Side-chain changes in a minibinder against OLC1v1028073C3

The target was OLC1v1028073C3, from Pentapetalae.

Target sequence: MGANVSTWQEPNGSSLPPSQKKPQVIAFHSSAKWKVHFEALKQTSKLIVIDFTASWCGPCRYIEPAIYEFAAKYTDVEFVKIDVDELEDVAEEFGVQAMPTFILIKQGKQLDKIVGAKKEELQKKIEKHRV

Starting binder sequence: GRFWLFKLRRLAGELFDKLLEAAGQEAMEIFYEAHNEFAEEAQEVETKDEYVGLVKKYANKMKELAGGKNEARISELIAEDMAKLRALAEKLSQ

Modelled complex:
């Protein structure tokens, strides 16, 4: 089962059945590609939710299903995932010291920061800032 | 920067995961609540010695929250991994 997302292209469309739903959490593995994407989003009014995570982080795995649920529900919000061990420079730039950390940004301005696997607090902040 | 943070935080996370495994998955919710408190306090830490102390504080809190379950194993895990954390912190001299 796959799904279309607004920013993704499927590979050449050969044998996969069509999917009506894709979680839209975009993982960045290059600081340069992140910066290009981030600068482009500054020209929109779109809320960005950055999930700073790590593969060894138990609480990160615990909250991950909720993040995908939010991405499916809040299609007007850009959800991004950054592994702090892969993009150490970006994590340091945003002052990330513990995982998970969620940073909410609109037009280059940080609006909120949620430290810890706090599903209800994160949801409240997303709903507050998406409008 | 705080390169010592990148070196120490994986060991801390691995310790907390081992403690949860030893306590049993029934403890997951209260352990992750304690971890959320750790994460908040970690934002205010300025030195590697403060960070190591904070990890010890929350490892001991998790031991208390386990309510005596698997206590010998949990105590052993804390002693072993805290020694590793302290040794690494000493190597990360300025």
């Amino acid at each position: 089962m796959g799904a279309n997302v607004s920013t993704w292209q499927e590979p050449n469309g050969s044998s996969l059945p069509p999917s009506q739903k894709k979680p839209q959490v975009i993982a960045f593995h290059s600081s340069a590609k992140w910066k290009v994407h981030f600068e482009a989003l500054k020209q929109t009014s779109k809320l960005i939710v950055i999930d700073f995570t790590a593969s060894w982080c138990g609480p990160c795995r615990y909250i991950e299903p909720a993040i995908y649920e939010f991405a499916a529900k809040y299609t007007d919000v850009e959800f991004v995932k950054i592994d702090v061990d892969e993009l150490e420079d970006v994590a340091e730039e945003f002052g990330v010291q513990a995982m998970p950390t969620f940073i909410l940004i609109k037009q280059g301005k940080q609006l909120d920061k949620i430290v810890g696997a706090k599903k209800e607090e994160l949801q409240k902040k997303i709903e507050k800032h998406r409008v | 920067g705080r390169f010592w943070l990148f070196k120490l935080r994986r060991l801390a996370g691995e310790l907390f995961d081992k403690l949860l495994e030893a306590a049993g998955q029934e403890a997951m919710e209260i352990f992750y609540e304690a971890h959320n408190e750790f994460a908040e306090e970690a934002q205010e830490v300025e030195t590697k010695d403060e960070y190591v102390g904070l990890v010890k504080k929350y490892a001991n809190k998790m031991k208390e929250l386990a309510g005596g379950k698997n206590e010998a194993r949990i105590s052993e895990l804390i002693a072993e991994d805290m020694a590793k954390l302290r040794a690494l912190a000493e190597k990360l001299s300025q």

All structures and all effects of sequence changes described here were predicted by computer, not measured.

Round 1. Changing His35 to Gln, in the binder's second helix, left computed binding about level. Both side chains rested against target Pro59, suggesting that this contact did not require a ring. Binder Arg9 gained a hydrogen bond to the backbone of target Val96, but the starting design remained the baseline.

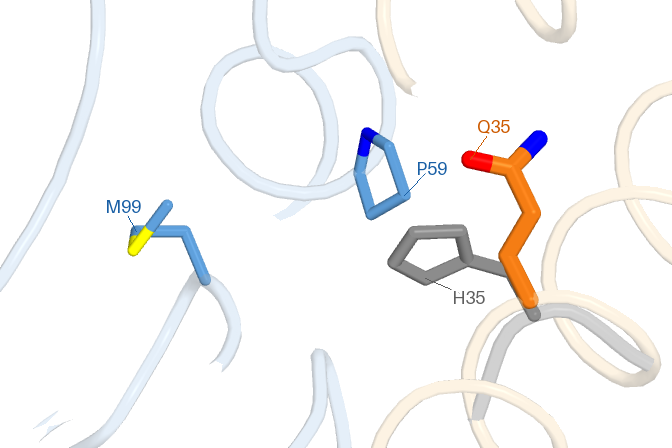
Binder His35 to Gln beside target Pro59 and Met99, with the old side chain gray, the new one orange and target residues blue. Dashes in these pictures mark polar contacts in a single prediction; the description keeps to bonds found in a majority of the models.

Round 2. Phe3 to His, in the binder's opening loop, raised computed binding and was carried into the new baseline. Neither residue made steady contact with the target, so the contacts did not explain the gain.

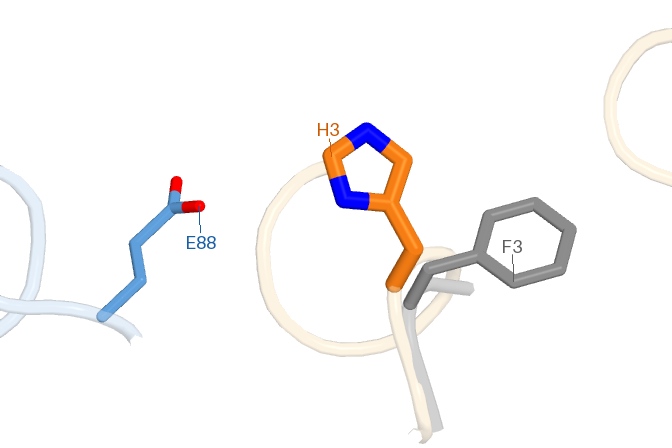
Binder Phe3 to His, with target Glu88.

Round 3. Glu40 to Phe, in the binder's second helix, sent computed binding sharply down. The glutamate had formed a salt bridge with target Lys118, whereas phenylalanine only grazed target Val115. Binder Asn36 also lost its packing against that lysine. An uncharged ring was probably a poor substitute for a carboxylate beside a positive charge, and Glu40 stayed.

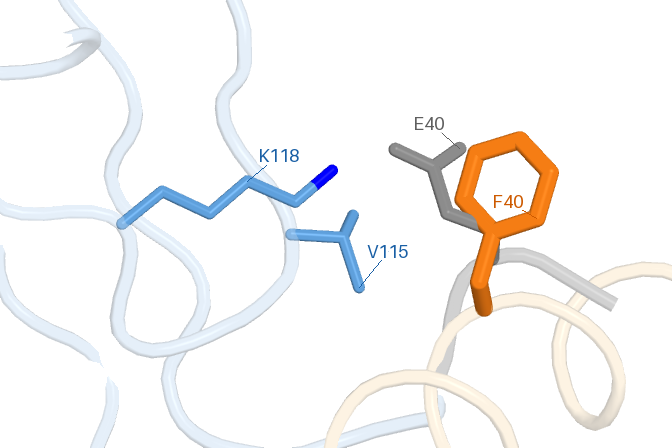
Binder Glu40 to Phe, with target Val115 and Lys118.

Round 4. Leu5 to Ala in the binder's first helix, together with Glu40 to Arg, was predicted to be very harmful. Leu5 had lain against target Gln97 and Glu40 had paired with target Lys118, but the variant could not be placed reliably on the target. Charge repulsion and lost packing were both plausible causes, and neither change was kept.

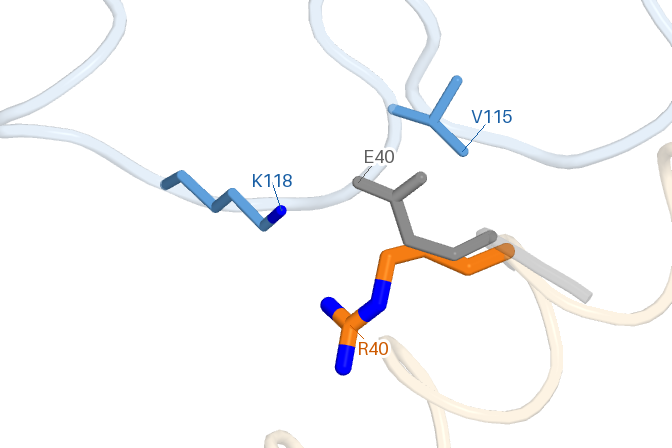
Binder Glu40 to Arg, with target Val115 and Lys118.

Round 5. With Arg10 to Ile, in the binder's first helix, computed binding fell steeply. Arginine had packed against target Trp56, and the variant had no dependable bound arrangement to compare. A long, flexible, positive side chain may suit an indole ring better than a short, branched one. The baseline held.

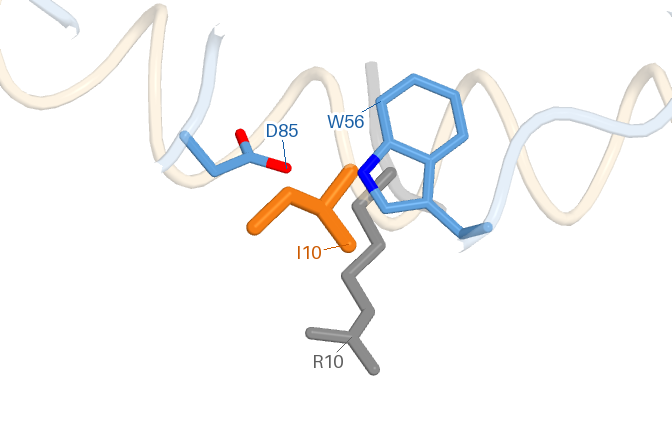
Binder Arg10 to Ile, with target Trp56 and Asp85.

Round 6. Phe6 to Asp, in the binder's first helix, was predicted to be harmless but brought no gain and was not adopted. Packing against target Glu88 and Glu92 gave way to a like charge near Glu88. Meanwhile, binder Gln43 exchanged its hydrogen bond to target Lys113 for one to the backbone of target Ala98 and packed against target Gln97, which may have offset the cost.

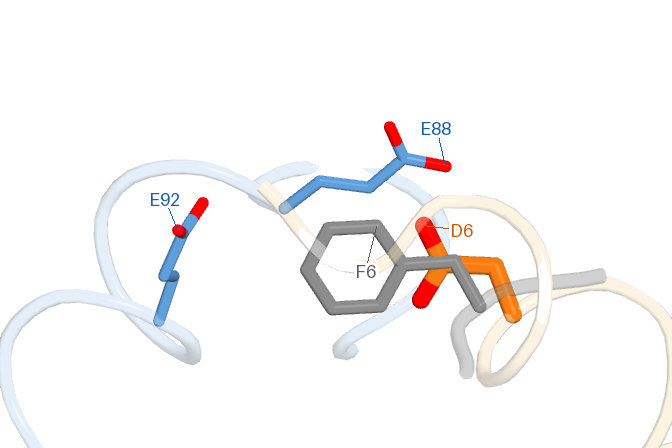
Binder Phe6 to Asp, with target Glu88 and Glu92.

Round 7. Combining Arg10 to Ile with Asn36 to Trp in the binder greatly lowered computed binding, and the pair was dropped. Asn36, in the second helix, had fitted against target Gly116 and Lys118 and hydrogen-bonded to the backbone of target Ala117. The variant's placement was too uncertain to assign contacts. Since Ile10 alone had already caused a large predicted loss, the tryptophan's own effect remained unknown.

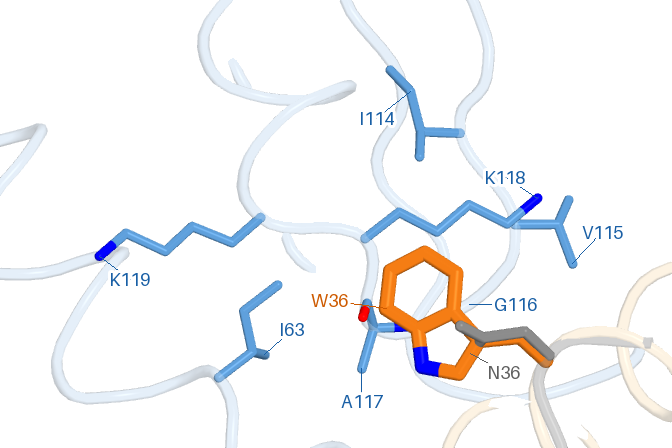
Binder Asn36 to Trp, with the variant overlaid on the earlier design's pose, near target Ile63 and Ile114 through Lys119.

Round 8. Tyr32 to Phe, in the binder's second helix, was strongly harmful in the prediction, so tyrosine was retained. Either ring sat against target Gly58, Pro59 and Tyr62. The result pointed to a role for the hydroxyl, the only chemical difference, although the contacts did not reveal what that role was.

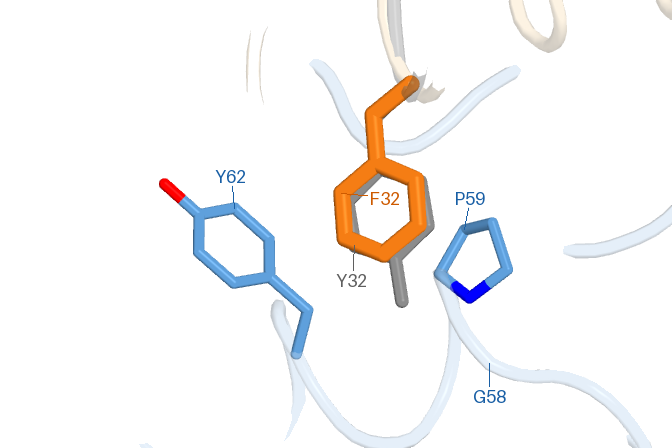
Binder Tyr32 to Phe, with target Gly58, Pro59 and Tyr62.

Round 9. After Gln43 to Leu, in the binder's second helix, computed binding dropped far below the baseline. Glutamine had hydrogen-bonded to target Lys113 and, through its own backbone, to target Gln97, while touching target Val115. Leucine packed against Gln97 and Val115 but made neither bond. Nonpolar contact apparently could not replace the polar interactions, and Gln43 stayed.

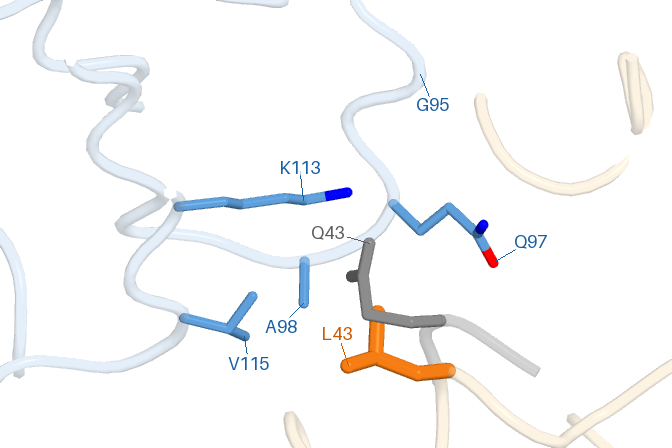
Binder Gln43 to Leu, with target residues including Gln97, Lys113 and Val115.

Round 10. The binder changes Arg9 to Ile and Asn36 to Glu together cut computed binding severely and were discarded. Arg9, in the first helix, had touched target Trp56, Val84 and Met99 and hydrogen-bonded to the Val96 backbone; isoleucine met only target Trp56 and Gln97. Glu36 still touched target Lys118 but lost the Gly116 contact and the Ala117 backbone bond, perhaps because a carboxylate cannot donate a hydrogen bond. New packing of binder Phe6 against target Val84 and Ala91, and a salt bridge from binder Arg10 to target Asp85, did not compensate. The loss could not be assigned to either change alone.

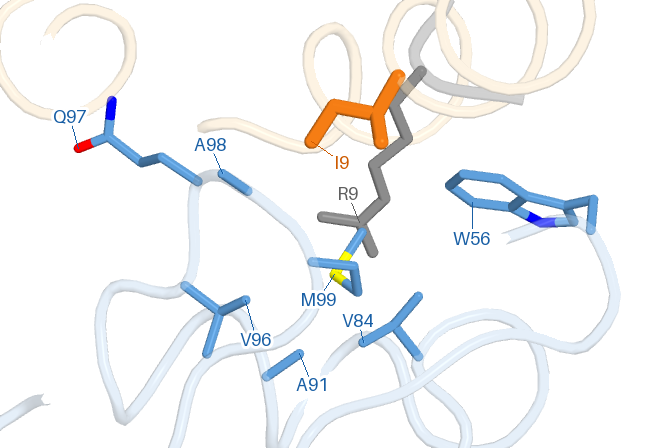
Binder Arg9 to Ile, with target residues including Trp56, Val84, Val96, Gln97 and Met99.

Round 11. Arg2 to Lys, in the binder's opening loop, was predicted to be helpful and joined His3 in the baseline. Lysine preserved the hydrogen bond to target Gln97. Elsewhere, binder Glu40 gained contact with target Val115, and binder Gln43 traded its bond to target Lys113 for bonds to the backbone of target Gly95 and Gln97. The benefit may therefore have been indirect.

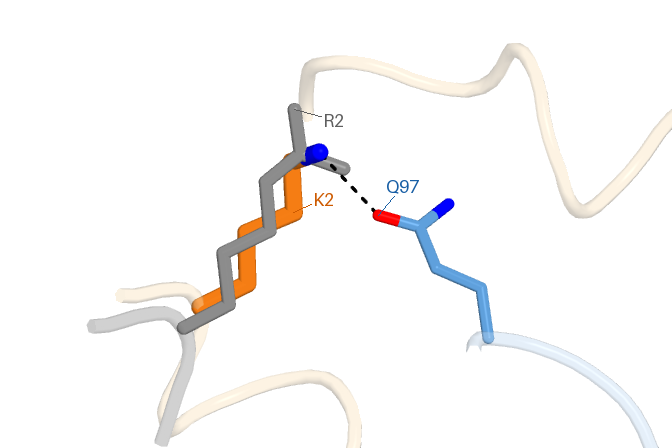
Binder Arg2 to Lys, with target Gln97.

Round 12. Gly13 to Asn, in the binder's first helix, brought computed binding down. Glycine had only brushed target Trp56, while asparagine packed against it, and binder Asn36 gained contact with target Ala117. More contact was thus no advantage, possibly because a polar amide fitted poorly beside the indole. Gly13 was kept.

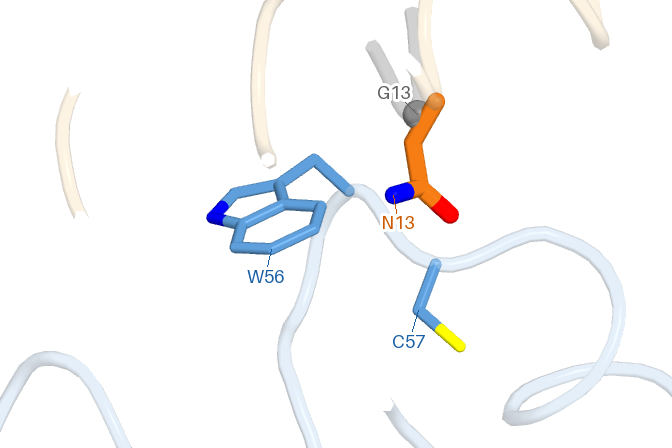
Binder Gly13 to Asn, with target Trp56 and Cys57.

Round 13. Gln43 to Ile and Glu44 to Asn, in the binder's second helix, were jointly predicted to do great harm and were set aside. Isoleucine touched only target Val115, losing glutamine's hydrogen bonds with target Gly95, Gln97 and Ala98. Glu44 had scarcely reached target Gln97, and Asn44 had no lasting contact. Backbone bonds from binder Gly1 to target Glu92 and binder Ala42 to target Gln97 also vanished, as did binder Glu40's contact with Val115. This echoed round 9, although Asn44 may have contributed.

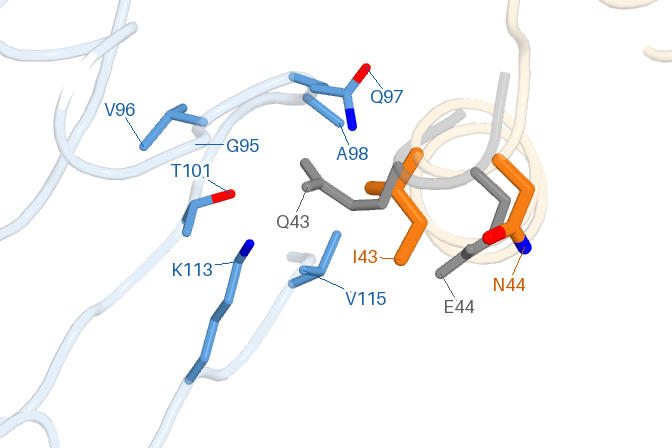
Binder Gln43 to Ile and Glu44 to Asn, with target residues including Gly95, Gln97, Ala98 and Val115.

Round 14. When the binder carried both Leu5 to Val and His35 to Gln, computed binding went down, and the baseline stood. The positions still touched target Gln97 and Pro59, respectively, while binder Phe6 added contact with target Glu92 and binder Asn36 with target Ala117. Because Gln35 had been neutral in round 1, the shorter valine, which favors helices less, was the likelier cause.

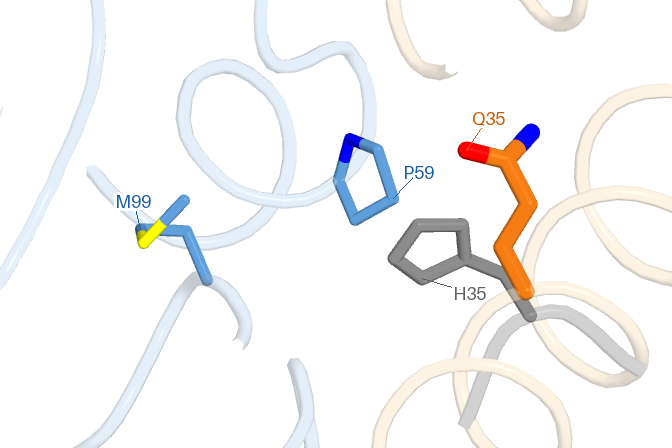
Binder His35 to Gln, with target Pro59 and Met99.

Round 15. Binder Arg10 to Ser was predicted to be harmful and was not kept. Serine still touched target Trp56, so simply reaching the ring seemed insufficient. Taken with the isoleucine result, this suggested that arginine's length or charge mattered.

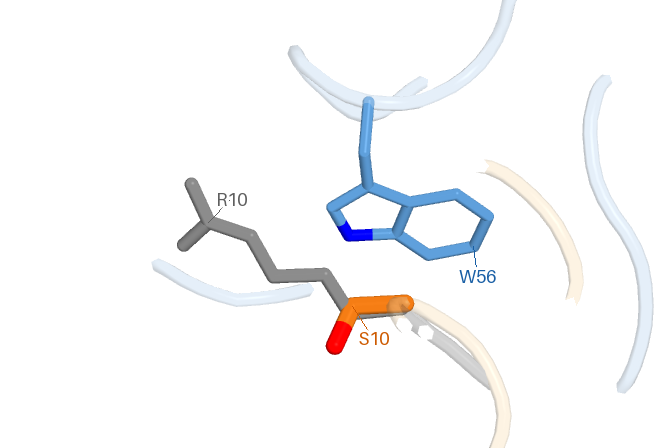
Binder Arg10 to Ser, with target Trp56.

Round 16. With Arg9 to Ala and His35 to Gln in the binder, computed binding went up, and both entered the baseline. Alanine kept only the contact with target Trp56, and Gln35 stayed against target Pro59. Binder Phe6 now reached target Ala91, as well as Val84 and Met99, which Arg9 had covered. Lost were binder Gly1's bond to target Glu92, Glu40's contact with target Val115 and Gln43's bond to target Gly95. Alanine may have made room for the phenyl ring on a nonpolar patch, though it was never tested without Gln35.

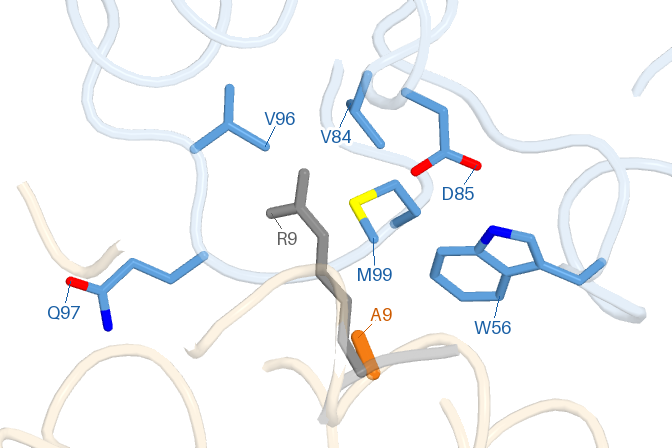
Binder Arg9 to Ala, with target residues including Trp56, Val84 and Met99.

The best design of the series came from round 16 and carried Arg2 to Lys, Phe3 to His, Arg9 to Ala and His35 to Gln. Its computed binding was far above that of the start, and its interface was predicted with confidence.

Final binder sequence: GKHWLFKLARLAGELFDKLLEAAGQEAMEIFYEAQNEFAEEAQEVETKDEYVGLVKKYANKMKELAGGKNEARISELIAEDMAKLRALAEKLSQ

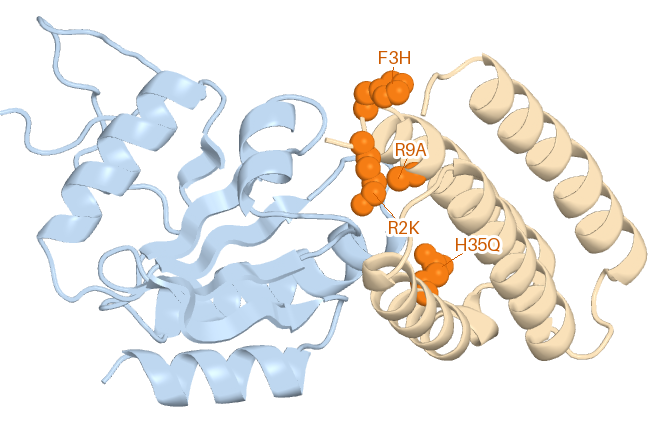
The whole final complex, with the target pale blue, the binder pale orange and side chains that differ from the start as orange spheres.

Along the binder's second helix, the predictions favored specific polar groups: Tyr32 with its hydroxyl against target Gly58, Pro59 and Tyr62, acidic Glu40 opposite target Lys118, and hydrogen-bonding Gln43 near target Gln97 and Lys113. Position 35 accepted His or Gln. Binder Asn36 bonded to the target's Ala117 backbone but was never changed alone. Binder Asp17, paired with target Arg61, and binder Met28, against target Tyr62, went untested.

In the binder's first helix, the predictions favored a long Arg10 with small Ala9 and Gly13 around target Trp56, and probably Leu5 against target Gln97. Phe6 covered target Val84, Ala91 and Met99, although it had been replaceable while Arg9 was present. The opening loop did better with Lys2 and His3. The changes to avoid, by these predictions, were nonpolar replacements for Glu40 or Gln43, removal of the Tyr32 hydroxyl, shortening of Arg10 and an amide at position 13.